Designing a minibinder for a bacterial carrier domain-containing protein

Target, a bacterial carrier domain-containing protein: MTANNSDNPVVDVKEKVRAFVLEYAAGKGLTEVKDDEPLLTTNIIDSLGSFRMIAFLEETFPLTIEDTDMVPENFQTLNDIESFVAGKLGKASDVAEQTPQPAPATAS

Starting binder: SRNLEAFIEYLMRLPSGPLLSRVVAAGLADDEDRMRELLSGEPEATQRVVIRYVKAYVRALRQ

Nothing here is measured in a lab: all structures and outcomes are computed predictions.

1. Q: The binder's L20, in helix 2, rests against target F51. What does L20->F do?
A: Predicted binding is about the same, so the starting design remains the incumbent. The ring keeps the F51 contact and also reaches target S47, but the extra bulk seems to add little.

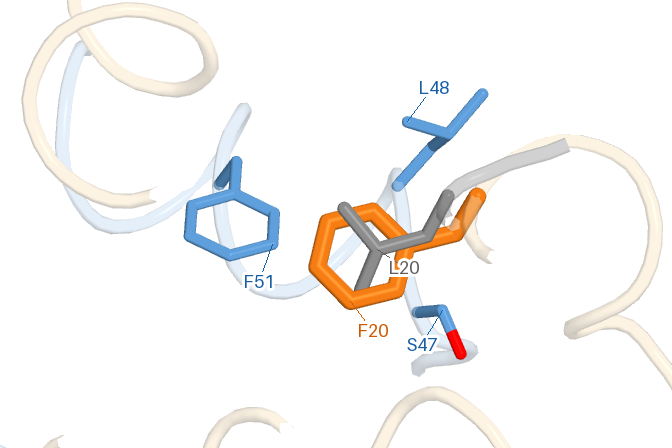
L20->F near target S47, L48 and F51, with the old side chain gray, the new one orange and target residues blue. Each close-up shows one of several predicted models, with close polar atoms joined by dashes; the description keeps to bonds found in a majority of the models.

2. Q: P43, in a binder loop, lies against target R52. How does P43->Y fare?
A: The edit is predicted to be harmless but no help, and is not kept. Tyrosine meets the same arginine and finds no new partner.

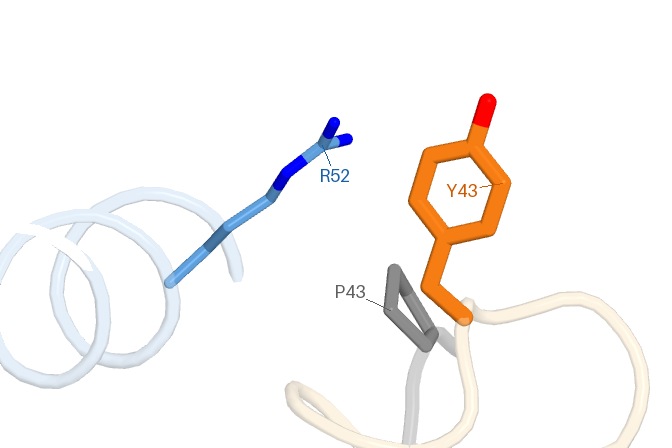
P43->Y beside target R52.

3. Q: S1, at the binder's N-terminus, only grazes target D67 and T68. Does S1->Y matter?
A: Predicted affinity is essentially unchanged, and serine stays. The tyrosine makes no lasting contact with the target, which probably explains the indifference.

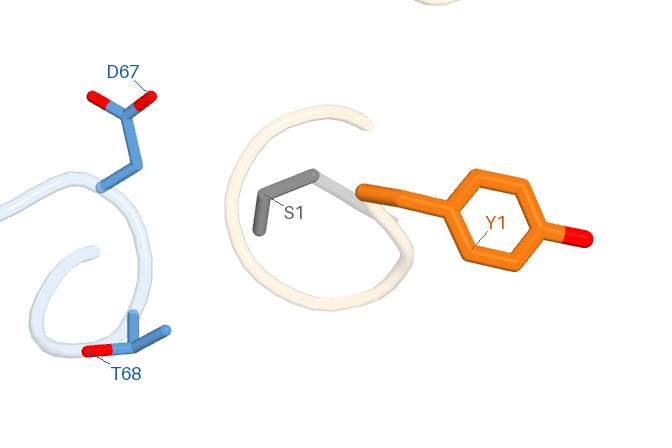
S1->Y near target D67 and T68.

4. Q: The binder's loop residue L14 brushes target D46 and S47. What follows from L14->E?
A: Predicted binding is stronger, and this variant becomes the incumbent. Glutamate hydrogen-bonds to the backbone of target S47, while binder N3 and Y53 gain contacts with target T68 and I54, respectively. Backbone NH groups are often exposed at the start of a helix, where S47 sits, so a carboxylate plausibly suits this spot better than leucine.

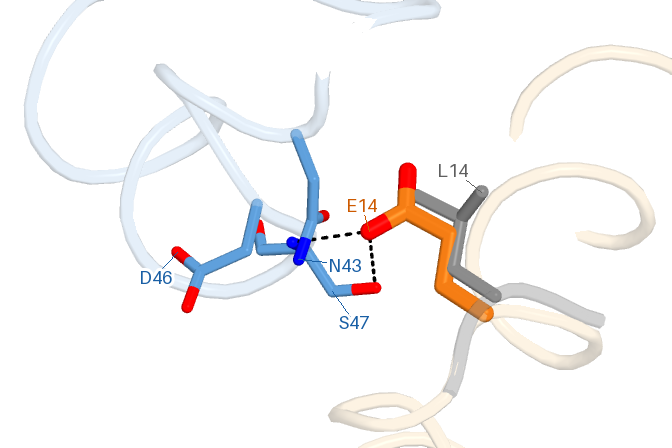
L14->E with target N43, D46 and S47.

5. Q: L11, in binder helix 1, nestles against target S47, S50 and F51, and its backbone hydrogen-bonds to S47. What about L11->M?
A: The variant is predicted to bind worse. Methionine keeps all of this except the S50 contact, but binder S16 loses its bond to the S47 backbone. Leucine's branched shape may matter as well as its hydrophobicity.

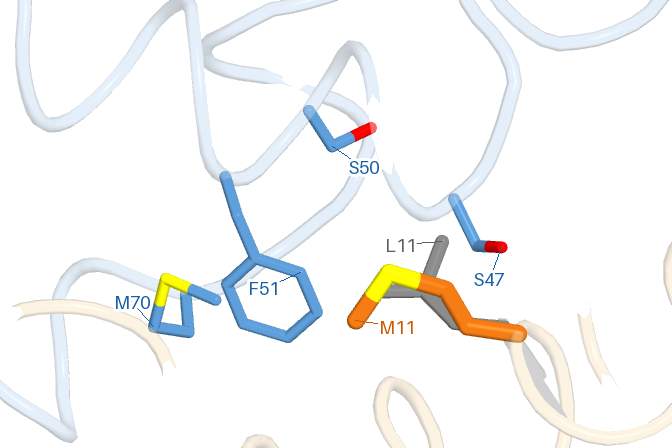
L11->M with target S47, S50, F51 and M70.

6. Q: The same leucine touches two target serines as well as F51. How does the polar edit L11->Q do?
A: It is a predicted loss. Glutamine hydrogen-bonds to target S47 and S50 but gives up the close packing with S50 and F51, and binder L19 leaves target L48. The new bonds apparently cannot replace the nonpolar fit.

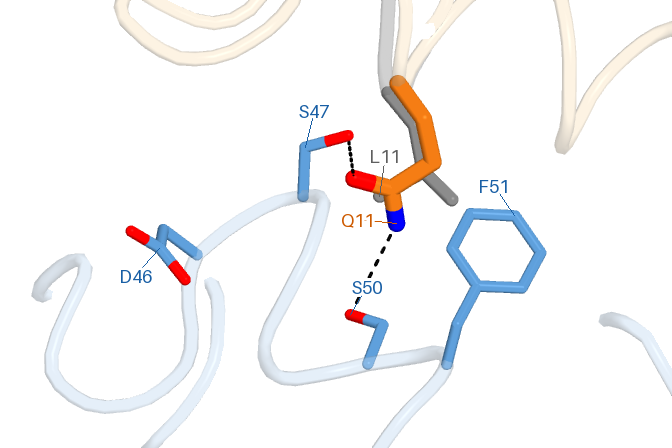
L11->Q with target D46, S47, S50 and F51.

7. Q: T46, in binder helix 4, touches target F51 and R52. What happens with T46->V, which swaps a hydroxyl for a methyl?
A: Predicted affinity is lower. Valine keeps only the R52 contact, and binder L19 parts from target L48. Despite its similar size, valine may seat the helix differently against F51.

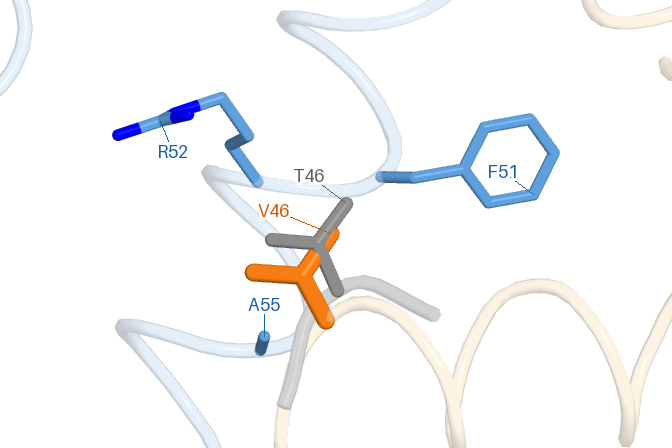
T46->V with target F51, R52 and A55.

8. Q: L4, early in binder helix 1, leans on target D67 and M70. What does L4->R bring?
A: It brings a predicted loss. Arginine forms no salt bridge with D67 and only skims the surface. Binder N3 loses its hydrogen bond to the target T68 backbone, and binder I8 leaves target F51, suggesting that leucine helps hold helix 1 in place.

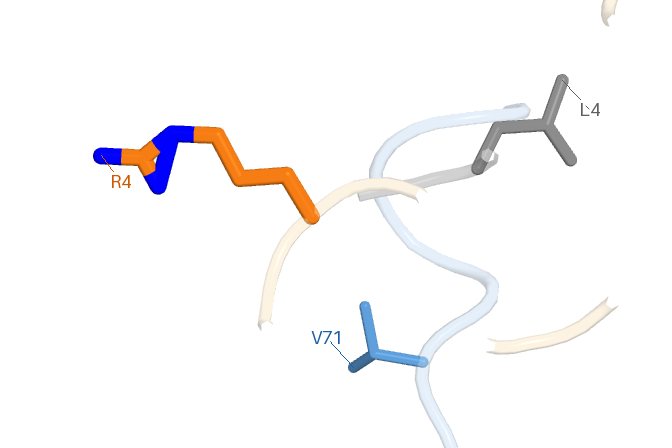
L4->R near target V71, with the old binder laid onto the new pose.

9. Q: And if an aromatic ring takes that leucine's place against target D67 and M70, with L4->Y?
A: Predicted binding is far weaker. Tyrosine touches both residues, yet binder N3 again loses its bond to target T68, and binder L19 loses target L48. The ring may be too bulky to let its neighbors settle.

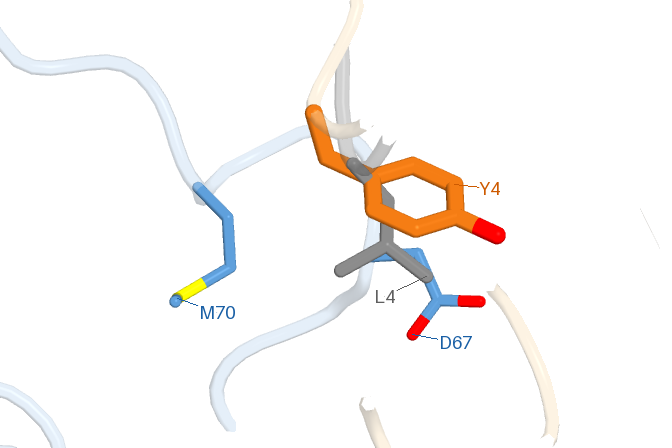
L4->Y against target D67 and M70.

10. Q: P18, in binder helix 2, has no persistent contact with the target. What is the effect of P18->A?
A: The variant is predicted to bind better and becomes the incumbent, now carrying L14->E + P18->A. Alanine does not engage the target either, so the contacts do not explain the result. One possibility is that it steadies the binder's own helix.

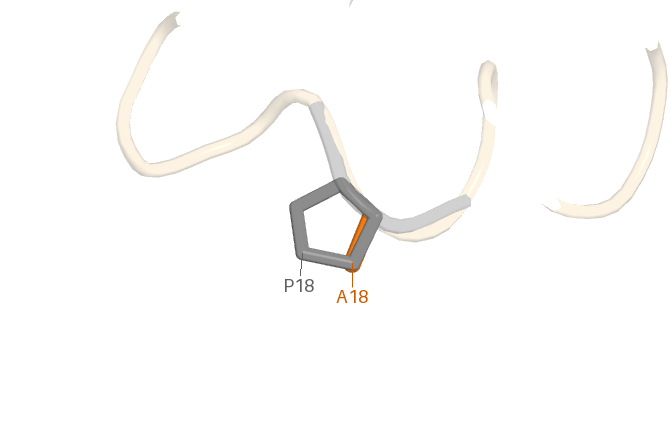
P18->A, with no target residue close enough to be drawn.

11. Q: Binder L11 still sits against target S47, S50 and F51. How does L11->T turn out?
A: The predicted loss is large. Threonine touches only S47 and lacks the backbone hydrogen bond, while binder F7 shifts from target V71 and P72 to S50 and F51. The shorter side chain probably leaves a gap that F7 moves to fill.

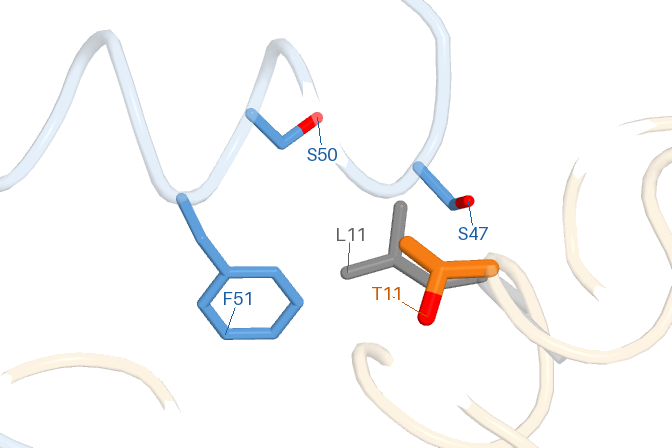
L11->T with target S47, S50 and F51.

12. Q: The binder's S1 lies at the fringe of target D67 and T68. What comes of S1->R?
A: Predicted affinity is far lower. Arginine finds no stable partner, and binder F7 gains contacts with target L40 and F75. These changes do not account for the drop, particularly as tyrosine is tolerated here in the starting design.

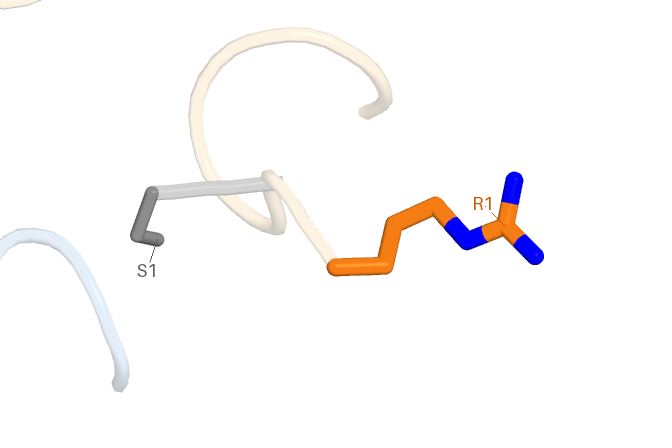
S1->R, with the old binder laid onto the new pose and no target residue near enough to draw.

13. Q: L4->M puts a flexible nonpolar chain where the binder's leucine meets target D67 and M70. What is the result?
A: Predicted binding is weaker. Methionine keeps both contacts, but the bond from binder N3 to target T68 disappears again, and binder P43 leaves target R52. Leucine's particular shape seems to help position N3.

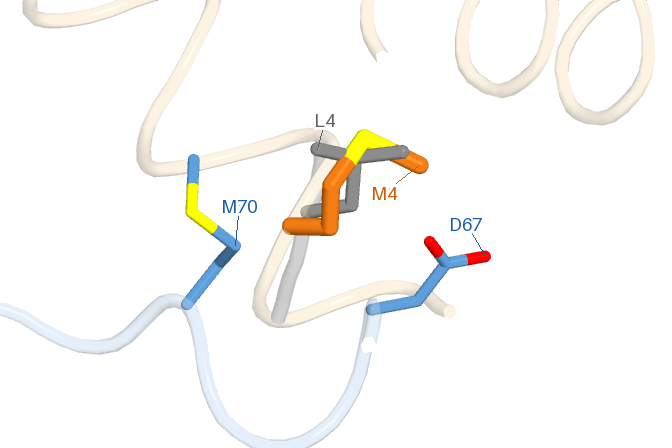
L4->M against target D67 and M70.

14. Q: Y10, in binder helix 1, lightly brushes target L40 and T41. What does Y10->I change?
A: The edit is predicted to be harmful. Isoleucine just grazes target P72, and binder P43 loses target R52. Such faint local contacts explain little, though a beta-branched residue may suit the helix less well.

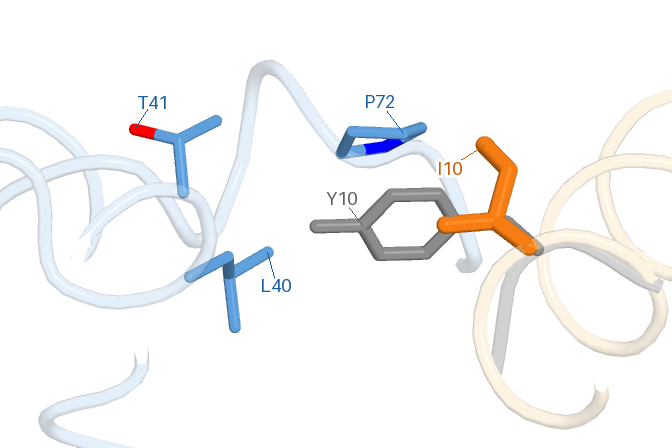
Y10->I near target L40, T41 and P72.

15. Q: V49, in binder helix 4, contacts target F51, I54 and A55. How does V49->K fare?
A: The variant is predicted to bind far worse. Lysine forms a salt bridge with target E58 but leaves F51. Binder R52 loses its own bridge to E58, and binder Y53 its bond to the target I65 backbone. The new charge appears to displace an existing pair while costing nonpolar contact.

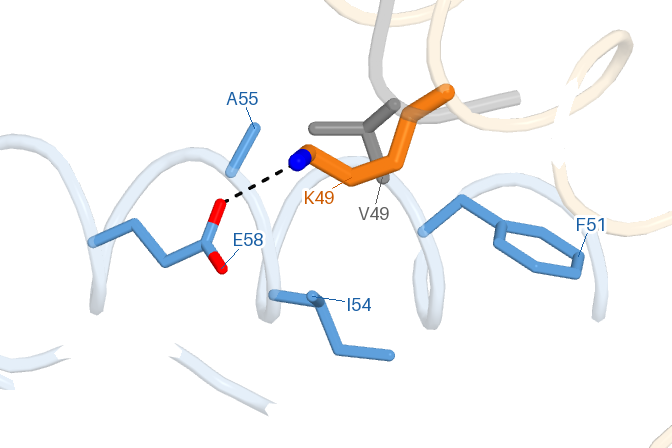
V49->K with target F51, I54, A55 and E58.

16. Q: The binder's R52, also in helix 4, makes a salt bridge with target E58. What about R52->V?
A: The outcome is a predicted loss. Valine has no lasting target contact, binder L4 trades its packing for a backbone hydrogen bond to target D67, and binder T46 leaves target F51. The charge pair likely helps keep the binder aligned.

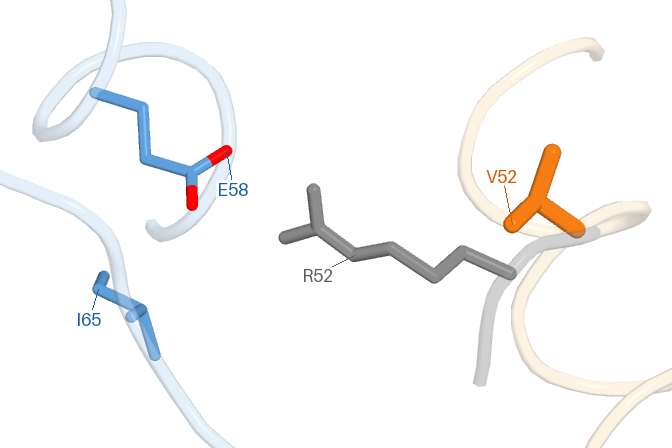
R52->V near target E58 and I65.

17. Q: Y53, in binder helix 4, touches target F51, I54 and M70 and hydrogen-bonds to the I65 backbone. What happens when Y53->F removes its hydroxyl?
A: There is a predicted gain, and the edit joins the incumbent. Phenylalanine sits against target F51, I65 and M70, while binder R52 now bonds to the I65 backbone. The patch probably prefers a fully nonpolar ring, with arginine taking over the polar role.

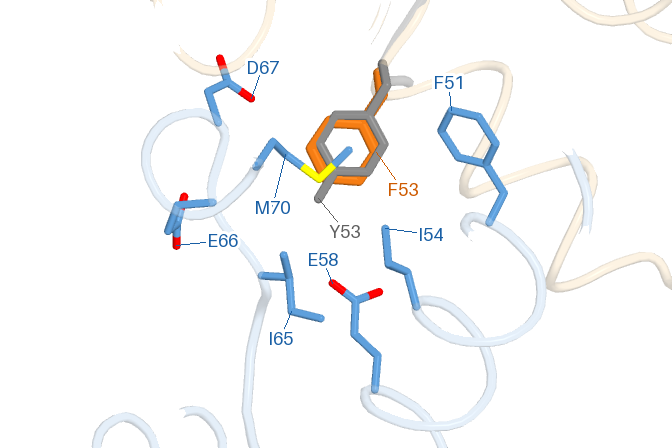
Y53->F among target F51, I54, E58, I65, E66, D67 and M70.

18. Q: A56, farther along binder helix 4, scarcely reaches target D67. What does A56->V do?
A: Predicted affinity is lower. Valine now contacts D67 and binder F53 adds target E66 and D67, but binder F7 loses target V71. Nonpolar bulk against acidic residues may be a poor trade for that hydrophobic contact.

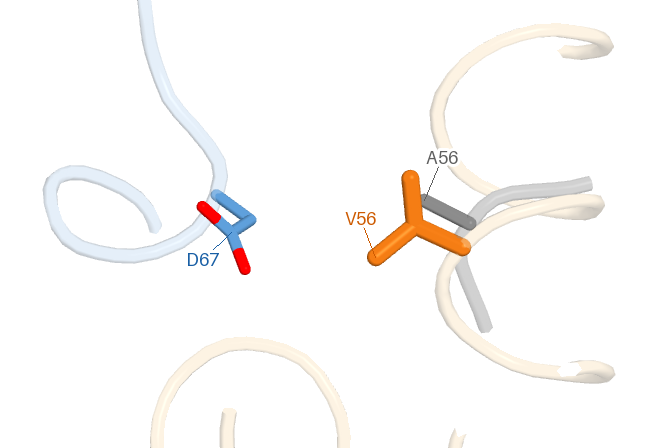
A56->V beside target D67.

19. Q: Binder L4 remains against target D67 and M70. How does L4->E compare?
A: It is predicted to bind worse. Glutamate holds no steady contact, perhaps because D67 repels it. Binder N3 lets go of target T68 and V71, and a new backbone hydrogen bond between binder F7 and target M70 does not appear to compensate.

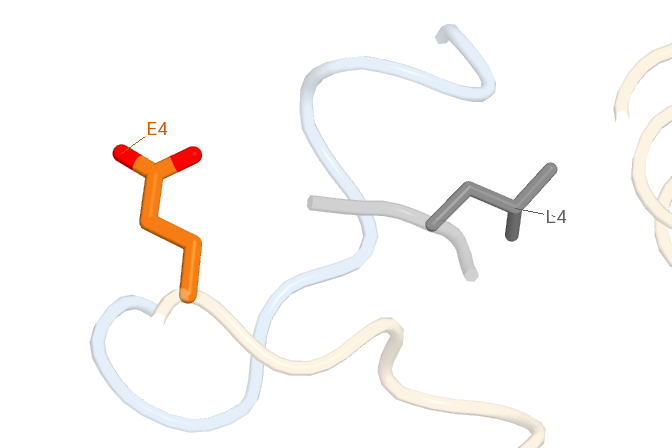
L4->E, with the old binder laid onto the new pose and no target residue near enough to draw.

The best design carries L14->E + P18->A + Y53->F and is predicted to bind far better than the start.

Final binder: SRNLEAFIEYLMREPSGALLSRVVAAGLADDEDRMRELLSGEPEATQRVVIRFVKAYVRALRQ

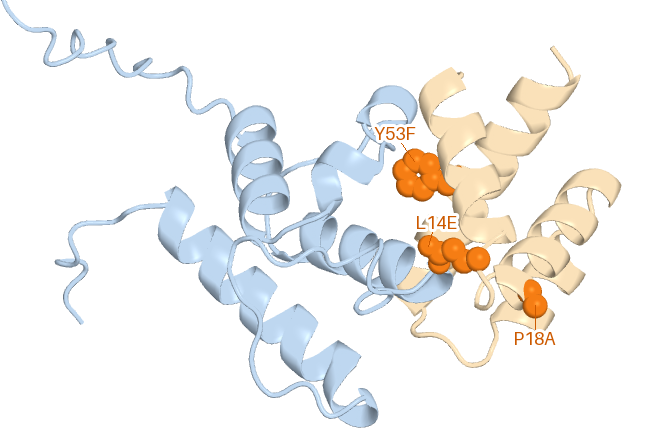
The final complex, with the target pale blue, the binder pale orange and the side chains that differ from the start as orange spheres.

The predictions favor a closely fitted nonpolar surface over target F51 and M70. Binder I8, L11, L20, T46, V50 and F53 surround F51, while L4, F7 and F53 cover M70. Leucine outperforms every alternative tried at binder positions 4 and 11, threonine is preferred to valine at 46, and phenylalanine to tyrosine at 53. A small nonpolar side chain at 49 suits target I54 and A55.

Around that core, they favor polar side chains with specific partners: binder E14 and S16 for target S47, binder N3 for the target T68 backbone, and binder R52 for target E58 and the I65 backbone. Alanine at binder position 18 and tyrosine at 10 are also preferred, for less clear reasons. The predictions disfavor charge at binder positions 4 and 49, polar residues at 11, valine at 56 and arginine at 1. A new hydrogen bond or salt bridge is not enough for a predicted gain when it costs the packing already in place.